The target is L-carnitine dehydrogenase from Alphaproteobacteria: MNDALFQSAFRVLPDWVDYNGHMGDFAYGIAFSRSVTALMEEIGLGEAYRAENQATLYTLEMRIGYQRECHEGDAFTVATRVLAVDAKRMHLYQEMLDESGERLAWCEQVLLHVARKSGKPKAAPFPPVAAAHLQEMEMAQRDIPYPDWLNRRTGLG

The starting binder is a nanobody: EVQLVESGGGVVQPGGSLRLSCAASGFTFSEYNMYWYRQAAGIERELIASINTKGRTRYVKSVKGRFTISRDNSENTMYLQMNSLRAEDTGLYYCATLMRRRGRYEAELHWGQGTLVTVSS

In silico complex, binder last:
């Protein structure tokens, strides 16, 4: 069993901080979103696929919890877990972790696959390769403990 | 050479059952996750069930509770037990596995040729 979640590495950029050097709340959202972009490259929804199919993921819902501040130049990772997937949507949970593994923030996202068909962007099933990757991730990650704050109403329900 | 061969399709009445098999060769079967897809006429292949290397399973909503995916690593064979079949289950059923192409890091699906299931009164 692979215990590792999908991970992306970052440093807090100069444009991400206020004049006190603290990462702004908007920048946490940027980091979580860029982590999703990196996941898309891994699972067959990368730039080439998106360009060929005029496809993307629409964010339907994003909920962020801020737990600890961080400062310009600090290194962190975003760990991404697939909580659920259906034909067209994925429900993700992400944690932003400092170098010691302490959680700085968390994010919960619901994303919809959209592709152009007959000249119009429409919700569409994931292509076969991406569907396989997402189910594989969900199956592999199913036993990871579920944080208490995820008992709220975000999800595919 | 990777080969996946489906069998067990046929014609069955609504409410009936079929068991599909997927015989695998040319790779170490026990090290790969396995998938069943189906394709009804005029639509794209749909992933309907998955089983990982440790036997954990995942189903789409339309088949959950009616279909059971399983694997026998000693026989290099995956199965799909289909119960309570409905007209909308009619289609070609494909087994698949996700692998890297030779000389590439990107993964791709390898498919069998499919087995036809027809549910008709």
């Amino acid at each position: 069993m692979n215990d590792a979640l999908f991970q992306s590495a970052f440093r807090v950029l100069p444009d991400w901080v206020d004049y006190n050097g603290h990462m702004g709340d908007f920048a946490y959202g940027i980091a979580f979103s860029r982590s999703v972009t990196a996941l898309m490259e891994e699972i067959g929804l990368g730039e080439a696929y998106r360009a060929e199919n005029q496809a993307t993921l629409y964010t339907l819902e994003m909920r962020i919890g801020y737990q600890r501040e961080c400062h310009e130049g600090d290194a962190f990772t975003v760990a991404t877990r697939v909580l659920a997937v259906d034909a067209k949507r994925m429900h993700l949970y992400q944690e932003m972790l400092d170098e010691s593994g302490e959680r700085l923030a968390w994010c919960e996202q619901v994303l919809l696959h959209v592709a152009r068909k007959s000249g119009k962007p429409k919700a569409a099933p994931f292509p076969p390769v991406a569907a396989a990757h997402l189910q594989e991730m969900e199956m592999a990650q199913r036993d990871i403990p579920y944080p208490d704050w995820l008992n709220r109403r975000t999800g595919l329900g | 050479e990777v080969q996946l061969v489906e069998s067990g399709g046929g014609v069955v009445q609504p409410g009936g059952s079929l068991r599909l098999s997927c015989a695998a060769s040319g790779f170490t079967f026990s090290e790969y996750n396995m998938y069943w897809y189906r394709q009804a006429a005029g639509i794209e292949r749909e992933l309907i069930a998955s089983i990982n290397t440790k036997g954990r399973t995942r189903y789409v909503k339309s088949v959950k509770g009616r279909f059971t995916i399983s694997r026998d690593n000693s026989e290099n064979t995956m199965y799909l037990q289909m119960n309570s079949l409905r007209a909308e289950d009619t289609g070609l059923y494909y087994c698949a596995t996700l692998m890297r192409r030779r000389g590439r890091y990107e993964a791709e699906l390898h498919w069998g040729q499919g087995t036809l299931v027809t549910v008709s009164s």

Residues are numbered sequentially along each chain, not by an antibody scheme. Every structure and effect on binding described here comes from computation rather than experiment.

The site centres on a mostly helical stretch of the target, from Pro128 to Asp143. Its Pro128, Val129, Ala131, Ala132 and Met139 offer nonpolar surface, interspersed with polar and charged side chains. The nanobody's CDR3 loop and framework cover the Pro128 end, CDR1 meets the middle, and CDR2 covers the Met139 end. Each mutant is built on and compared with the incumbent, the best design so far.

## Mutant 1: positions 56, 98 and 107

Three binder changes come together: arginine 56 to threonine, leucine 98 to arginine and alanine 107 to tyrosine. Arg56 contacts the target's Met139, Arg142 and Asp143, Leu98 rests on its His133, and Ala107 grazes its Val129 and His133. This mutant is predicted to bind worse. Its placement is uncertain, and no single change can be blamed.

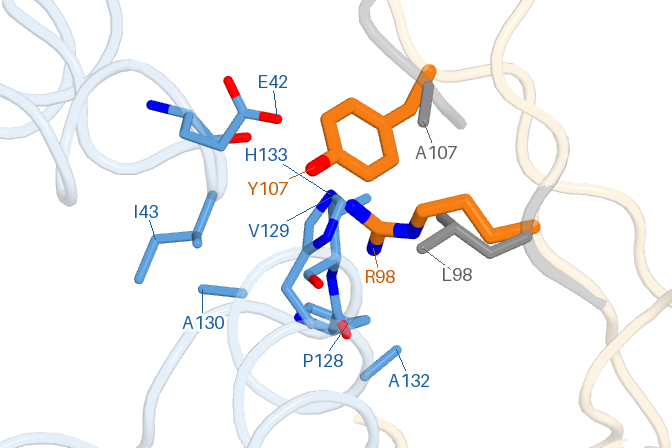
Leucine 98 to arginine and alanine 107 to tyrosine, overlaid on the earlier pose near target Val129 and His133, with old side chains gray, new ones orange and target residues blue. Dashes in these pictures mark polar contacts in a single prediction; the text follows the consensus of the predictions, so the two can differ.

## Mutant 2: position 56

Arginine 56 to proline replaces a CDR2 residue that hydrogen-bonds to the target's Met139 backbone and forms a salt bridge with its Asp143. The change is expected to impair binding. No reliable pose emerges, but proline lacks arginine's reach and hydrogen-bond donors, which may explain the loss.

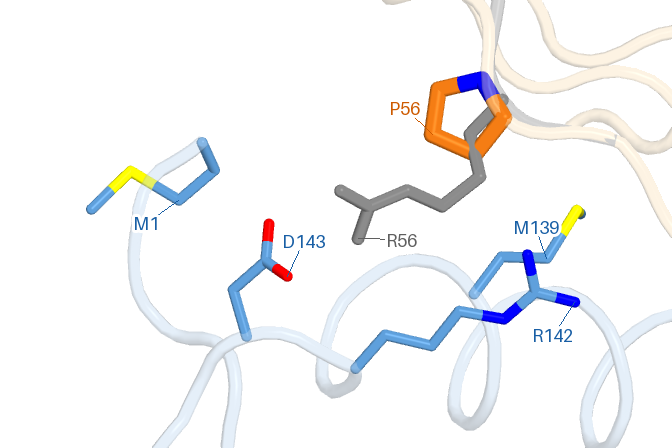
Arginine 56 to proline, near target Met139, Arg142 and Asp143.

## Mutant 3: position 109

In CDR3, Leu109 lies against target Pro128 and Val129. With leucine 109 changed to phenylalanine, the modelled interaction weakens. The new contacts are unresolved, though a rigid ring may fit this spot poorly.

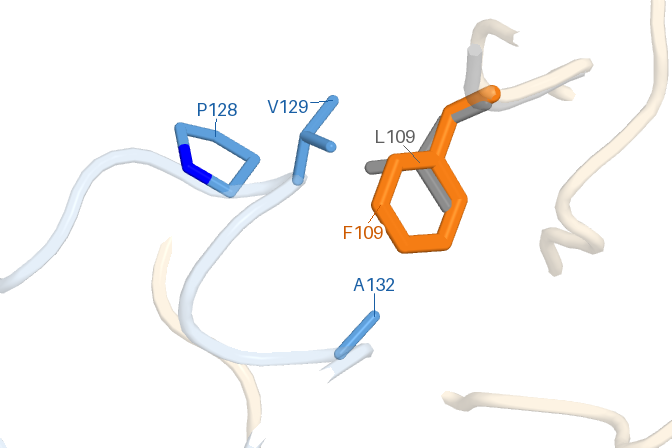
Leucine 109 to phenylalanine, overlaid on the earlier pose beside target Pro128 and Val129.

## Mutant 4: position 106

Glutamate 106 to proline alters a CDR3 residue with no consistent target contact. For this mutant, predicted binding is far better, and it becomes the incumbent.

Pro106 sits against target Gly44. Binder Leu98 and Tyr105 gain contact with target Ala132 and Glu42 respectively, while binder Asn33 loses its packing against target Glu136. Proline may steady the loop, and it also removes a negative charge near the target's Glu41 and Glu42.

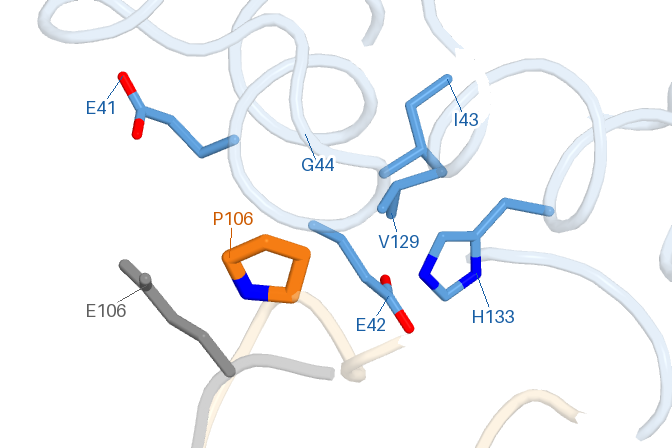
Glutamate 106 to proline, near target Glu41, Glu42 and Gly44.

## Mutant 5: position 109

Leucine 109 to valine shortens the side chain covering target Pro128 and Val129. This is predicted to impair binding severely. The complex cannot be placed reliably, but valine may be too short to cover that patch.

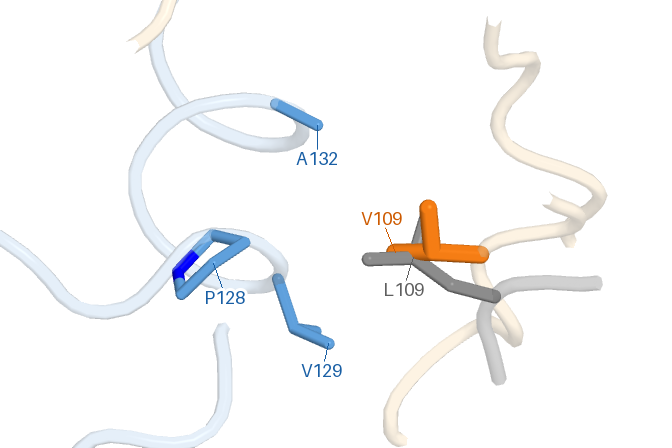
Leucine 109 to valine, beside target Pro128 and Val129.

## Mutant 6: position 105

Tyr105 in CDR3 leans on target Glu42. When tyrosine 105 changes to lysine, computed binding strengthens, and the change is kept. Lys105 has no steady partner, so direct contacts do not explain the gain. Longer-range attraction to the acidic surface is one possibility.

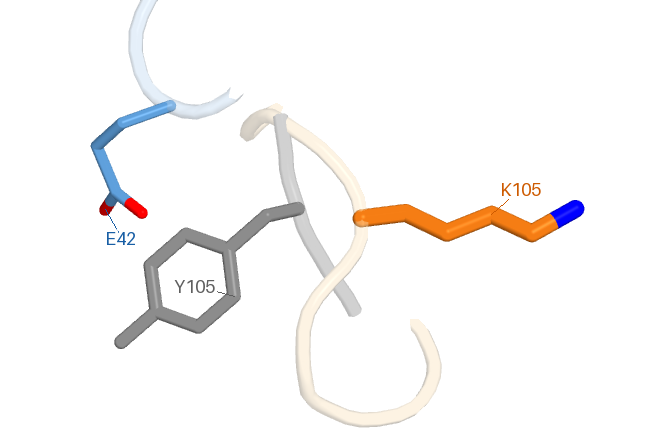
Tyrosine 105 to lysine, near target Glu42.

## Mutant 7: position 52

Asparagine 52 to aspartate puts a charge on a CDR2 residue touching target Met139. The mutant is predicted to bind better and takes over as incumbent.

Asp52 keeps that contact, and binder Lys105 now meets target Glu42. Binder Arg56 loses its salt bridge to target Asp143 but also leaves the like-charged target Arg142. Aspartate may help by repositioning Arg56 and easing that repulsion.

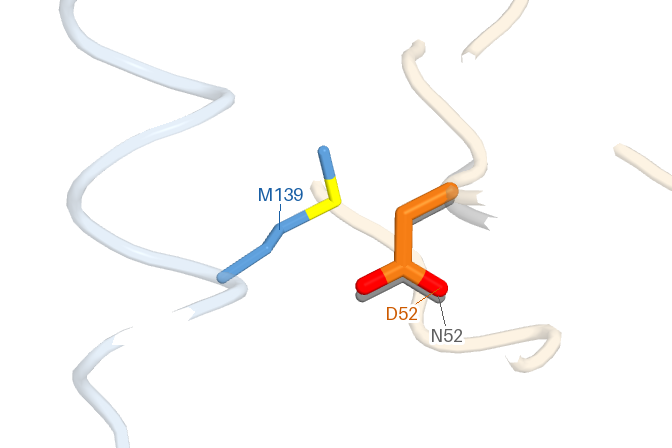
Asparagine 52 to aspartate, beside target Met139.

## Mutant 8: position 98

Leucine 98 to histidine affects the CDR3 side chain nestled against target Ala132 and His133. It is expected to impair binding greatly. No dependable pose results, but a polar ring is plausibly a poor substitute for leucine's nonpolar packing.

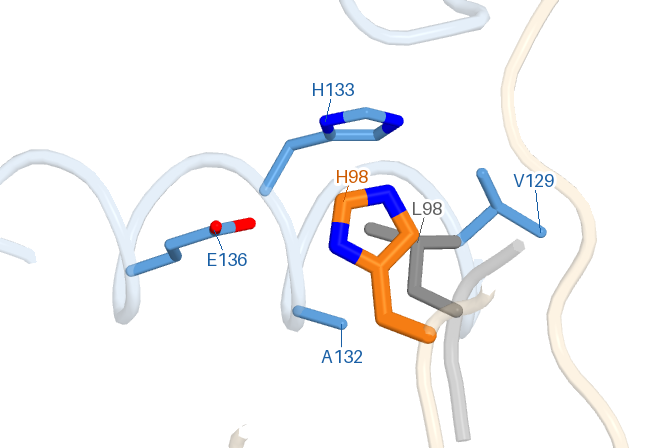
Leucine 98 to histidine, near target Ala132 and His133.

## Mutant 9: position 33

Asn33 in CDR1 hydrogen-bonds to target Glu136. With asparagine 33 changed to tyrosine, predicted binding stays about the same, so the incumbent remains. Tyr33 lies against the target's Glu136 and Met139 and hydrogen-bonds to its Ala140 backbone. These gains may merely offset the lost hydrogen bond.

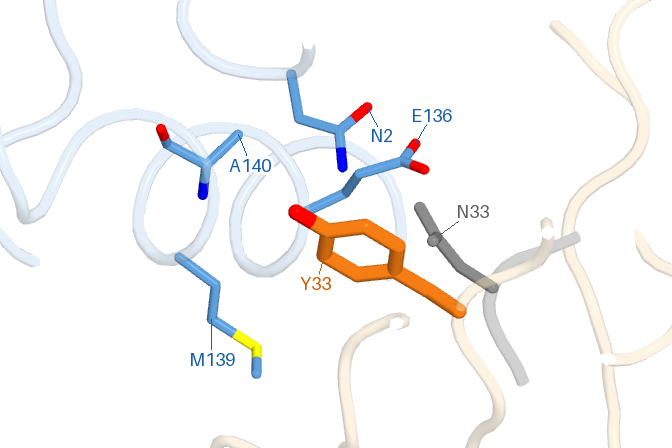
Asparagine 33 to tyrosine, near target Glu136, Met139 and Ala140.

## Mutant 10: position 98

Leucine 98 to aspartate swaps the nonpolar contact with target Ala132 and His133 for a short, charged group. This mutant binds far worse in the prediction. Its geometry is uncertain, but burying a carboxylate near target Glu136 would likely be costly.

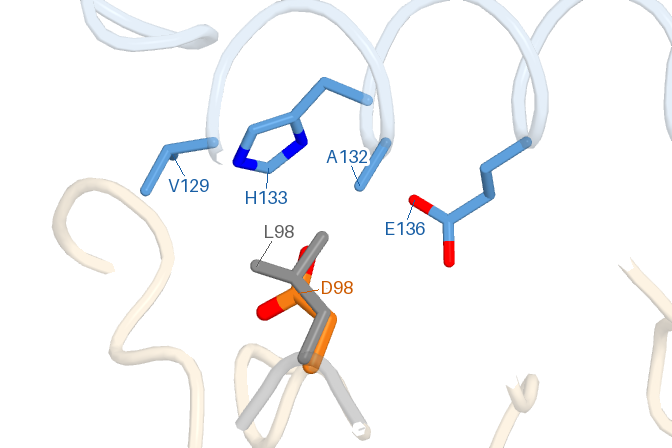
Leucine 98 to aspartate, overlaid on the earlier pose near target Ala132, His133 and Glu136.

## Mutant 11: position 98

Leucine 98 to glutamine offers a neutral amide to the same target pair, Ala132 and His133. The change is predicted to impair binding sharply, again without a trustworthy pose. Since an uncharged replacement also suffers, lost hydrophobic packing is the likeliest common cause.

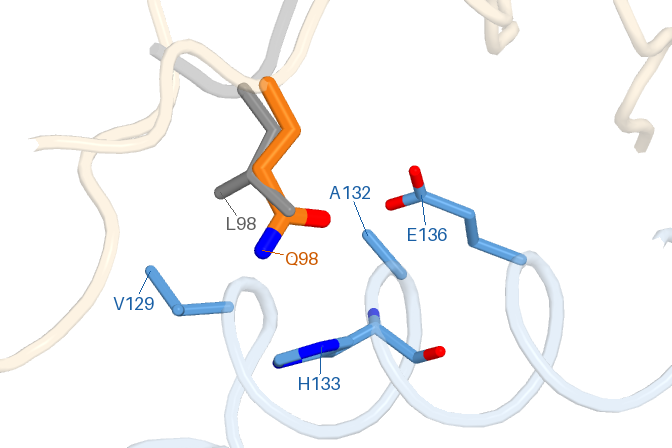
Leucine 98 to glutamine, near target Ala132 and His133.

## Mutant 12: position 35

Tyr35 in CDR1 covers target Ala132. When tyrosine 35 changes to threonine, binding is expected to remain much the same, and the change is not kept. Thr35 makes no steady contact, but binder Leu47 reaches target Ala132 and binder Asn33 settles against target Glu136, perhaps compensating.

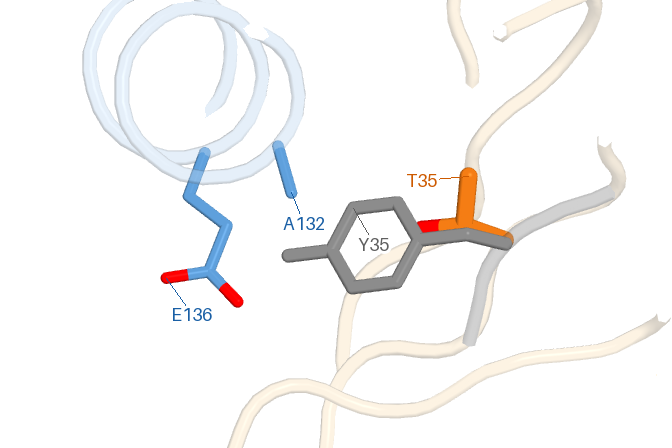
Tyrosine 35 to threonine, near target Ala132 and Glu136.

## Mutant 13: positions 58, 107 and 109

This mutant combines arginine 58 to tyrosine, alanine 107 to lysine and leucine 109 to methionine. Arg58 in CDR2 hydrogen-bonds to the target's Val85 backbone, touches its Gln135 and Met139, and pairs with its Glu138. Ala107 only brushes target Val129 and His133, while Leu109 covers target Pro128 and Val129. The combination is predicted to bind better, and all three changes carry forward.

Tyr58 retains the target Val85 and Gln135 contacts, and Met109 covers the same patch as leucine. Lys107 lies along target His133 and forms salt bridges with target Asp3 and Glu136. Elsewhere, binder Tyr35 gains a hydrogen bond and Arg56 regains its salt bridge, while binder Ser50 and Lys105 lose polar contacts. The new charge pairing is an appealing explanation, but the individual contributions cannot be separated.

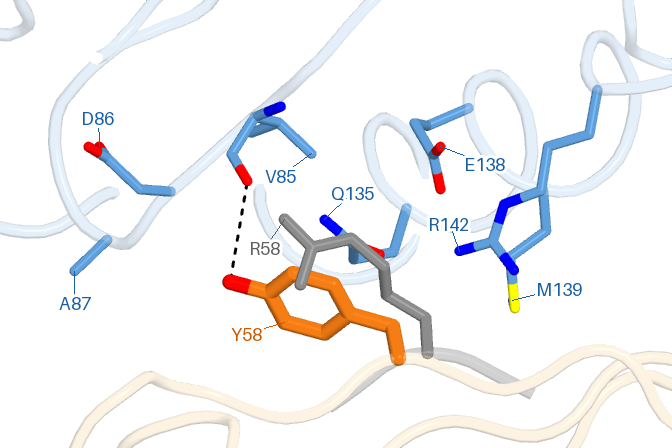
Arginine 58 to tyrosine, near target Val85, Gln135 and Glu138.

## Mutant 14: position 106

Proline 106 to aspartate removes a ring that now rests on target Ile43, Gly44 and Val129. The change is expected to impair binding. Asp106 finds no stable partner, and binder Arg56 and Arg100 lose salt bridges to target Asp143 and Glu42 respectively. As with the original glutamate, an acid seems less suited here than a compact, rigid ring.

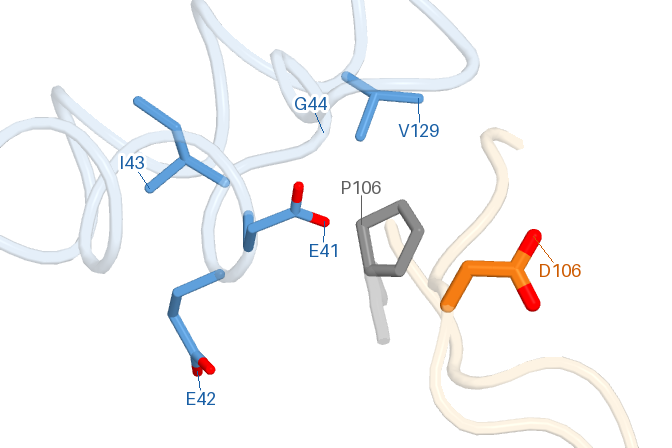
Proline 106 to aspartate, near target Glu42, Ile43, Gly44 and Val129.

## Mutant 15: position 107

Binder Lys107 engages target Asp3, His133 and Glu136. With lysine 107 changed to proline, modelled binding weakens greatly. Pro107 only skims target Val129 and His133, and binder Leu98 loses contact with target Ala132. This suggests that lysine's salt bridges matter, although proline may also distort the loop.

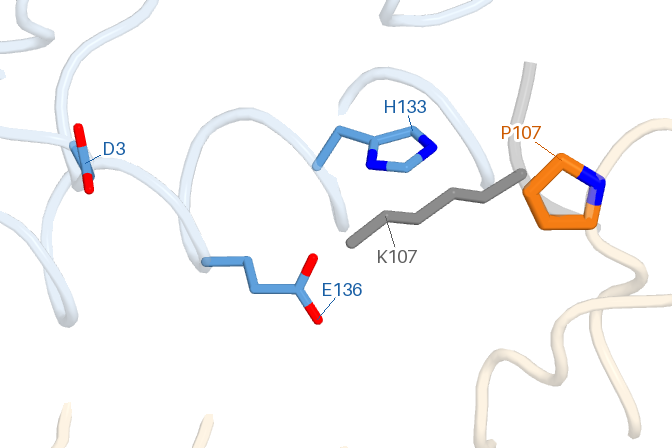
Lysine 107 to proline, near target Asp3, His133 and Glu136.

## Mutant 16: position 52

Aspartate 52 to tyrosine enlarges a residue resting on target Met139. For this mutant, predicted binding is far worse. Tyr52 touches target Gln135, Glu136 and Met139 and hydrogen-bonds to the Gln135 backbone. However, binder Tyr35 switches hydrogen-bond partners, binder Ser50 loses its packing, and binder Arg56 again approaches target Arg142. The ring may cost its neighbours more than it contributes.

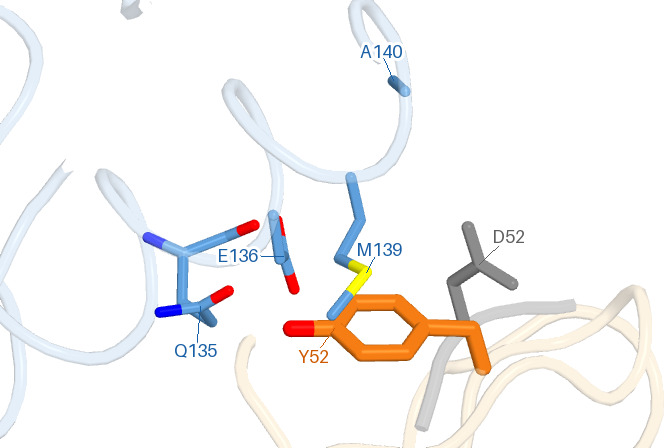
Aspartate 52 to tyrosine, near target Gln135, Glu136 and Met139.

## The final design

The overall best is mutant 13, predicted to bind far better than the start. It carries Asp52, Tyr58, Lys105, Pro106, Lys107 and Met109.

Its sequence is: EVQLVESGGGVVQPGGSLRLSCAASGFTFSEYNMYWYRQAAGIERELIASIDTKGRTYYVKSVKGRFTISRDNSENTMYLQMNSLRAEDTGLYYCATLMRRRGRKPKEMHWGQGTLVTVSS

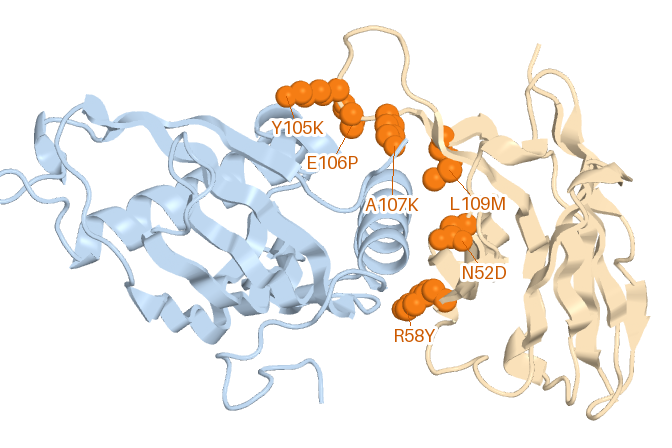
The final complex, with the target pale blue, the binder pale orange and side chains that differ from the start shown as orange spheres.

Against this target, the predictions favor nonpolar CDR3 packing flanked by positive charge. That means leucine at binder position 98 against target Ala132 and His133, proline at 106 against target Gly44, and leucine or methionine at 109 over target Pro128 and Val129. Lysine suits 105 and 107, near the target's acidic residues. In CDR2, they favor aspartate at 52 and arginine at 56 around target Met139, with tyrosine at 58 supported only in combination. Binder positions 33 and 35 tolerate the replacements tried.

The predictions argue against polar residues at binder position 98, acids at 106, valine or phenylalanine at 109, a bulky ring at 52, and proline at 56 or 107.